The surface this nanobody covers is a helical face of a DUF7079 domain-containing protein from Pseudomonadota, where hydrophobic side chains sit among charged ones. The structures and binding outcomes here are all computed predictions, and none has been measured.

Target sequence: MGNILTDIDLCEALSDIFVDNEVDYEYIASVAKHFPLEHVEMVFFEWVAPVCYTNGFTPVPPVWTFFDREQLWEDIQIVREKKIMGNKIEKIKMDIRQCFLRRYLAKDWQYLKKRLVD

Starting nanobody (VHH): QLQLVESGGGLVQAGGSLRLSCTASGFAFLMGWFRQGPGKEREFVASILRHSGVTYYADSVKGRFTISRDNAKNTLYLQMNSLKSEDTAVYYCATLDHYYDGKYDPSSYGYWGKGTRVTVSS

Predicted starting complex, target first:
Amino acid sequence: MGNILTDIDLCEALSDIFVDNEVDYEYIASVAKHFPLEHVEMVFFEWVAPVCYTNGFTPVPPVWTFFDREQLWEDIQIVREKKIMGNKIEKIKMDIRQCFLRRYLAKDWQYLKKRLVD
Amino acid sequence: QLQLVESGGGLVQAGGSLRLSCTASGFAFLMGWFRQGPGKEREFVASILRHSGVTYYADSVKGRFTISRDNAKNTLYLQMNSLKSEDTAVYYCATLDHYYDGKYDPSSYGYWGKGTRVTVSS
Repeated sequence: MGNILTDIDLCEALSDIFVDNEVDYEYIASVAKHFPLEHVEMVFFEWVAPVCYTNGFTPVPPVWTFFDREQLWEDIQIVREKKIMGNKIEKIKMDIRQCFLRRYLAKDWQYLKKRLVD
Repeated sequence: QLQLVESGGGLVQAGGSLRLSCTASGFAFLMGWFRQGPGKEREFVASILRHSGVTYYADSVKGRFTISRDNAKNTLYLQMNSLKSEDTAVYYCATLDHYYDGKYDPSSYGYWGKGTRVTVSS
């Protein structure tokens, strides 16, 4: 609990990429470097991005100042459960959305990744 | 590091009942039971999701076994009724790791208990 970082901490840090403020990649990296790179990539694209990305599907983009830690984690669990519960068609739709998110967020991921591998 | 501790195994006559428990030391997203009979590979028994409480059962146990969980205690239960000799196995508690399409596949689970033996005598 004290000095040990958890997936909740990683998710909270990664959510800062989606806030409509200047992104502090050094802070995010200071949390993410404690996890395997492959795990950080999965969490960013498959857990955090589906919850935090809402642009492009609303007439007026939402303005995010922060994401509530506990609500973010709960929403992530809902996304994870939908992936498990979904039928074949729903899973294909989720895979298509994943392809979109990976392309749309590629630069954001590269900015973070540089700080994790350097 | 997540630890899983099973209990409740034992010897029971066919037609009897047992209740297995598994306590997790931390957050567990999807929890499930697997079993391994003599000379067989580990097979899926049942699982339950944390948030929705949706359950999944192997066909061989549907209607006889009931999975449940108490999130406040981080404890998973398996109520086994109408036991058959075919149910004889070591029962393992497990939690899903990061594999998304394999809730029935033991290789998709990252954390495992040591198992509890269930023997059903005729």

Numbering is sequential along each chain, with no antibody scheme applied. Each variant is compared with the baseline, meaning the best design so far, and its mutations are dropped unless I say they carry forward.

With H51R, predicted binding weakens. The binder's His51 hydrogen-bonds to target Glu74, rests against Glu74 and Ile78, and makes a backbone hydrogen bond to Glu81. Arginine looks reasonable near two glutamates, but this variant cannot be placed reliably on the target. Its long, charged side chain may be a poor match for the surface around Ile78.

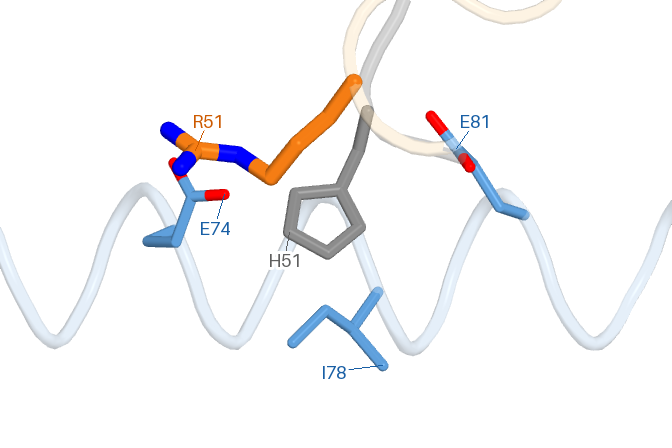
H51R laid onto the baseline pose near target Glu74, Ile78 and Glu81, with the old side chain gray, the new one orange and target residues blue. Each close-up shows one of several predicted models, with close polar atoms joined by dashes; the discussion ignores those that don't recur across predictions.

The predicted affinity of V54I comes out behind the baseline. The binder's Val54 sits against target Met85, and adding a single carbon leaves the model without a dependable bound arrangement. Space there may be tight, though the contacts don't establish that.

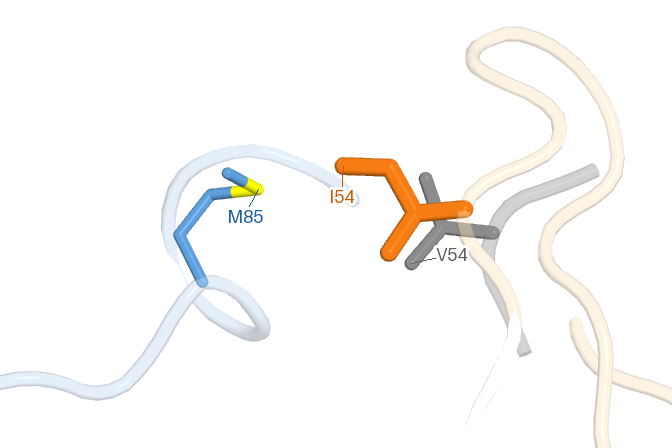
V54I beside target Met85.

The computed binding call for L49F/H51V is a loss. The binder's Leu49 normally lies against target Glu81 and Met85. Phenylalanine adds bulk there, while valine at 51 cannot make histidine's hydrogen bond to target Glu74. The resulting pose is uncertain, and either mutation could be responsible.

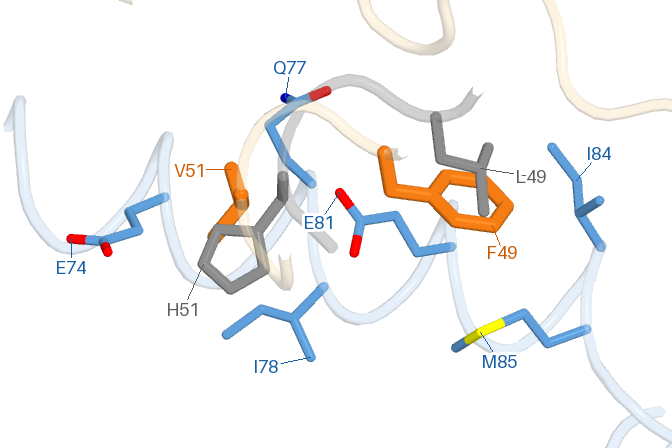
L49F/H51V with target Glu74, Ile78, Glu81, Met85 and their neighbors.

L49A/S52R probably leaves the nanobody binding less tightly, according to the model. Alanine removes most of the side chain that meets target Glu81 and Met85, and arginine replaces the binder's Ser52, which hydrogen-bonds to Glu81 through both backbone and hydroxyl. No convincing complex emerges, so there is no evidence of a compensating salt bridge.

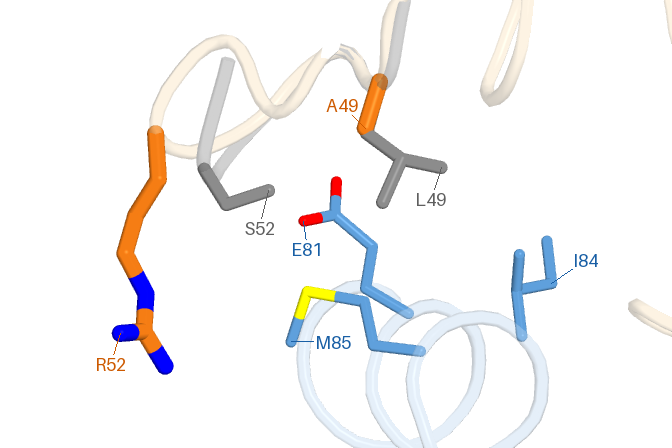
L49A/S52R superimposed on the baseline pose, with target Glu81, Ile84 and Met85.

The L49W/K103F form is predicted to grip the target less tightly. It puts large rings in place of the binder's Leu49 and of Lys103, which leans on target Ile84. The model finds no clear binding mode, so extra hydrophobic area near these target residues is apparently not enough.

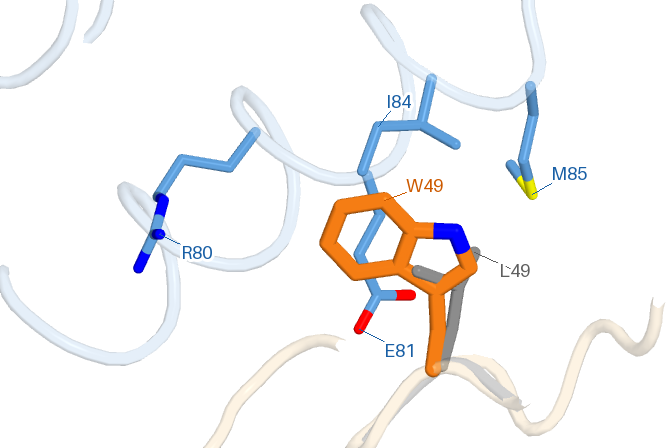
L49W laid onto the baseline pose beside target Arg80, Glu81, Ile84 and Met85.

With F29R, modeled binding weakens. The binder's Phe29 lies across target Arg80, Glu81 and Ile84, and the arginine version has no trustworthy pose. My reading is that this spot prefers a nonpolar side chain, since a positive charge reaching for Glu81 would also approach Arg80.

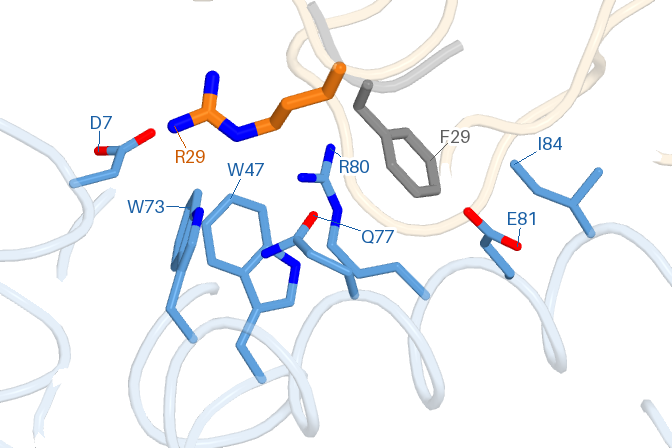
F29R overlaid on the baseline pose, with target residues including Gln77, Arg80, Glu81 and Ile84.

Set against the baseline, F29L/Y99S comes out ahead in predicted affinity. The binder's Leu29 keeps phenylalanine's partners and adds target Gln77, while position 99 has no persistent contact as either tyrosine or serine. Next door, binder Tyr100 gains a backbone hydrogen bond to target Lys91. Leucine may fit better, or serine may let its loop settle differently. Both mutations carry forward.

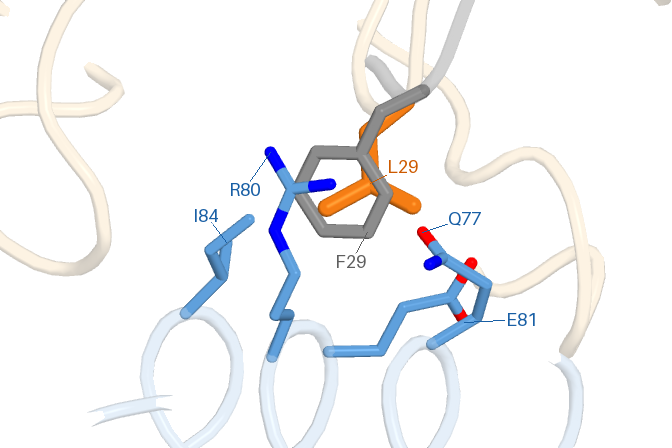
F29L among target Gln77, Arg80, Glu81 and Ile84.

For S99F/K103P, the prediction is a large loss of binding. In the new baseline, binder Lys103 hydrogen-bonds to the backbone of target Ile84. Proline cannot make that bond and restricts the loop, while phenylalanine returns bulk to position 99. A distorted loop is plausible, but there is no reliable pose to check.

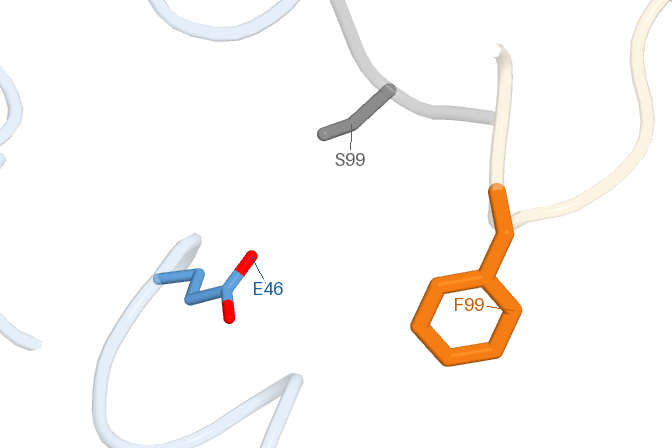
S99F placed on the baseline pose, with target Glu46.

L49F/K103V is expected to leave the nanobody binding far less tightly. The binder's Leu49 now nestles against target Glu81, Ile84 and Met85, where a rigid ring might not fit, and valine gives up Lys103's hydrogen bond to Ile84. The complex is poorly defined, and this pair alone cannot separate the two effects.

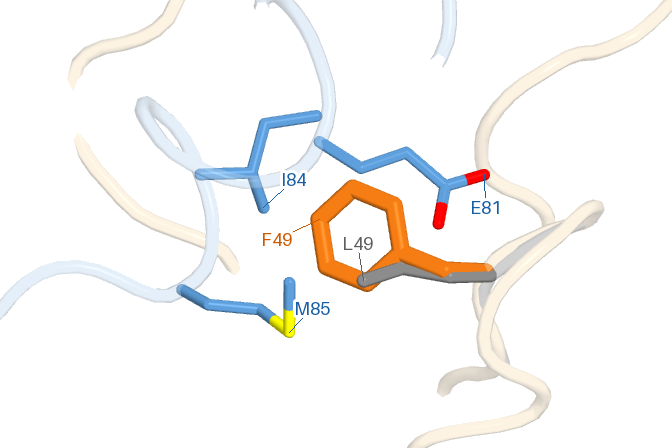
L49F laid onto the baseline pose against target Glu81, Ile84 and Met85.

The R50W/Y100D form has a weaker predicted grip. Binder position 50 keeps its backbone hydrogen bond to target Glu81. Tyr100, however, has been touching target Lys83, Ile84 and Lys91 and hydrogen-bonding to Lys91 and Asp95, whereas aspartate only grazes Ile84. Binder His51 also shifts from target Ile78 to Gln77. These changes seem to outweigh any relief from binder Lys103 no longer sitting near the like-charged Lys91.

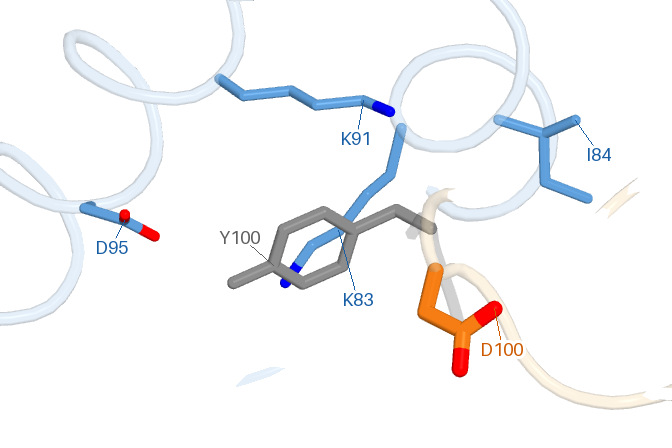
Y100D with target Lys83, Ile84, Lys91 and Asp95.

With K103V alone, predicted binding improves. Valine loses the hydrogen bond to target Ile84 and hardly reaches that residue, but it removes a positive charge beside target Lys91, which is the likely benefit. Elsewhere, binder Ser52 picks up target Met85 and binder Leu29 loses Ile84. K103V joins the baseline, and its result points to L49F as the damaging half of L49F/K103V.

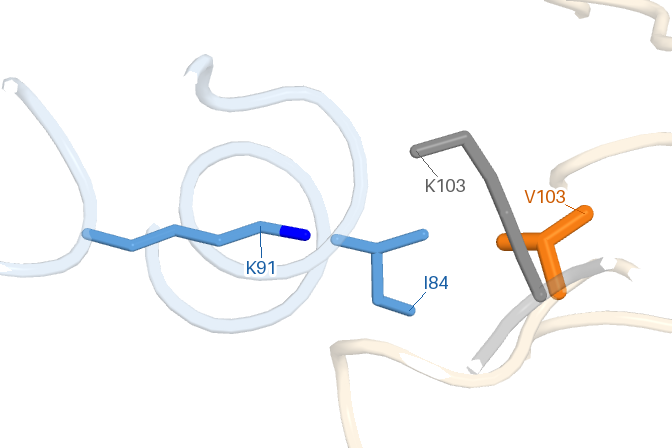
K103V near target Ile84 and Lys91.

The computed affinity of H51L/Y100K comes out ahead of that baseline. The binder's Leu51 gives up target Glu74 and settles against Gln77, Ile78 and Glu81, retaining the backbone hydrogen bond to Glu81. Lys100 loses tyrosine's contacts with target Lys83 and Asp95 and merely brushes Ile84. Its neighbor Asp101, though, gains packing against target Lys83 and Lys91 and a backbone hydrogen bond to Lys91, while binder Leu29 lets go of Gln77. The gain could come from either loop, and both mutations are kept.

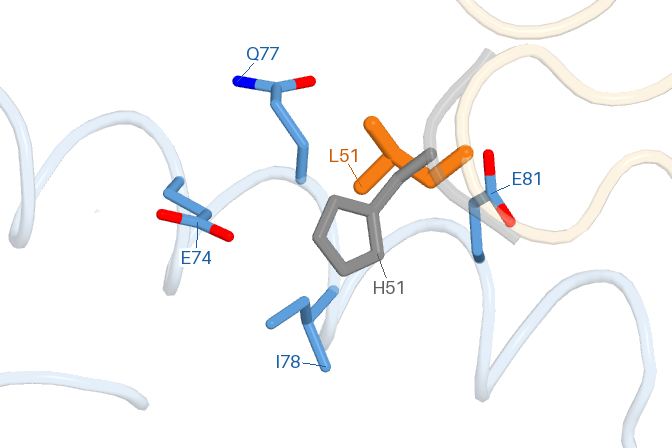
H51L with target Glu74, Gln77, Ile78 and Glu81.

The modeled binding call for H98V/D101Y is essentially no change. Binder His98 touches target Met42 and Trp47, and valine keeps only Trp47. Tyr101 still meets target Lys83 and Ile84 but loses aspartate's salt bridge and other contacts with Lys91. The contacts don't explain why this costs so little, and the baseline stays as it is.

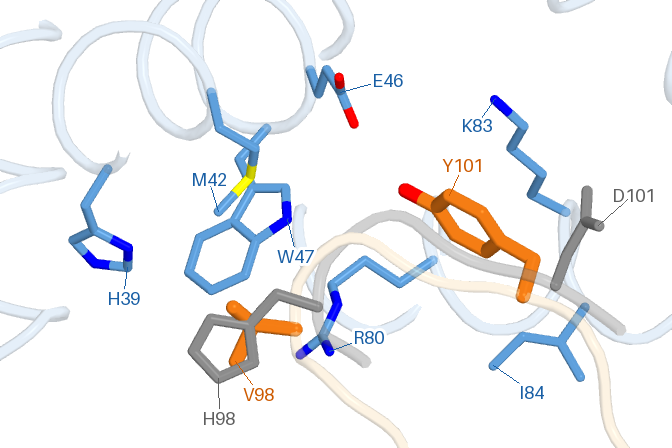
H98V/D101Y with target residues including Met42, Trp47, Lys83 and Ile84.

Y56L/H98S is predicted to leave the nanobody less tightly bound. The binder's Tyr56 skims target Ile84 and Met85, whereas leucine makes no lasting contact. Ser98 keeps target Trp47 but loses Met42, and binder Asp101 loses its packing against target Lys83 and Lys91 along with its backbone bond to Lys91. Similar losses are tolerated in H98V/D101Y, so they may not be the whole cause.

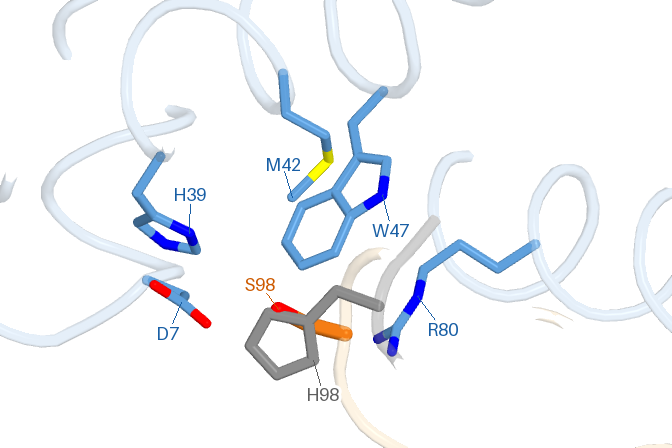
H98S near target His39, Met42, Trp47 and Arg80.

The H98F/V103E form grips far less tightly in the prediction. Phenylalanine enlarges the binder side chain facing target Met42 and Trp47, and glutamate puts a charge where valine lightly touches target Ile84. You might expect attraction to target Lys91, but no credible pose forms, and the blame cannot be divided.

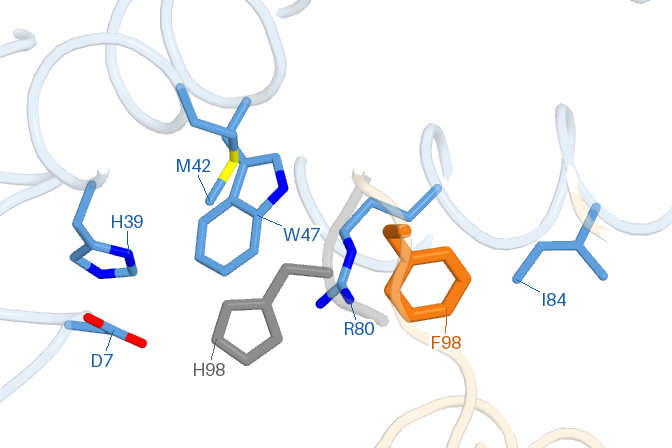
H98F overlaid on the baseline pose, with target residues including Met42, Trp47 and Ile84.

With F27L/L96Q, predicted binding weakens sharply. The binder's Phe27 rests against target Trp73 and Gln77, and leucine holds on to neither. Binder Leu96 presses against target Ile84, which the polar glutamine scarcely reaches. Losing hydrophobic packing in both places probably explains the size of the drop.

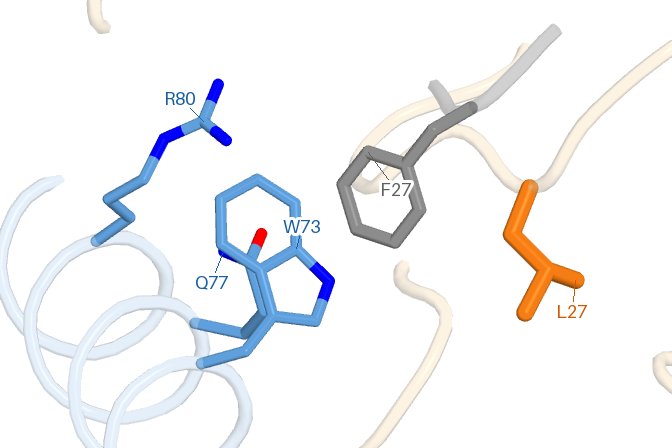
F27L beside target Trp73, Gln77 and Arg80.

The best design overall is therefore F29L/H51L/Y99S/Y100K/K103V. It has a confidently modeled interface and is predicted to bind far better than the start.

Final sequence: QLQLVESGGGLVQAGGSLRLSCTASGFALLMGWFRQGPGKEREFVASILRLSGVTYYADSVKGRFTISRDNAKNTLYLQMNSLKSEDTAVYYCATLDHSKDGVYDPSSYGYWGKGTRVTVSS

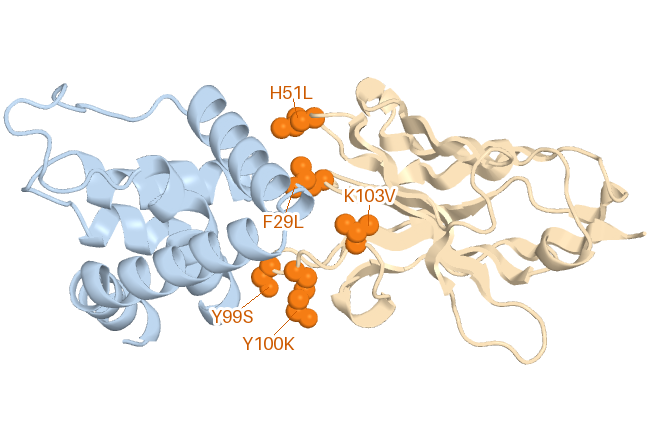
The final complex, with the target pale blue, the binder pale orange and side chains that differ from the start as orange spheres.

The predictions favor a binder that covers the target helix from Trp73 to Met85 with nonpolar side chains while supplying hydrogen bonds to Glu81. On the binder, that means phenylalanine at 27, leucines at 29, 49, 51 and 96, and valine at 54. The backbone of positions 50 to 52 and the Ser52 hydroxyl hold target Glu81. Binder His98 covers target Met42 and Trp47, and Asp101 pairs with target Lys91, although valine and tyrosine together do about as well at those two positions. At 103, a small neutral valine is preferred to lysine.

The clearest things the predictions steer you away from are arginine at binder position 29 or 51 and extra bulk at 49 or 54. Proline or glutamate at 103 and the loss of packing at 27 and 96 also look risky, though that evidence comes only from paired mutations.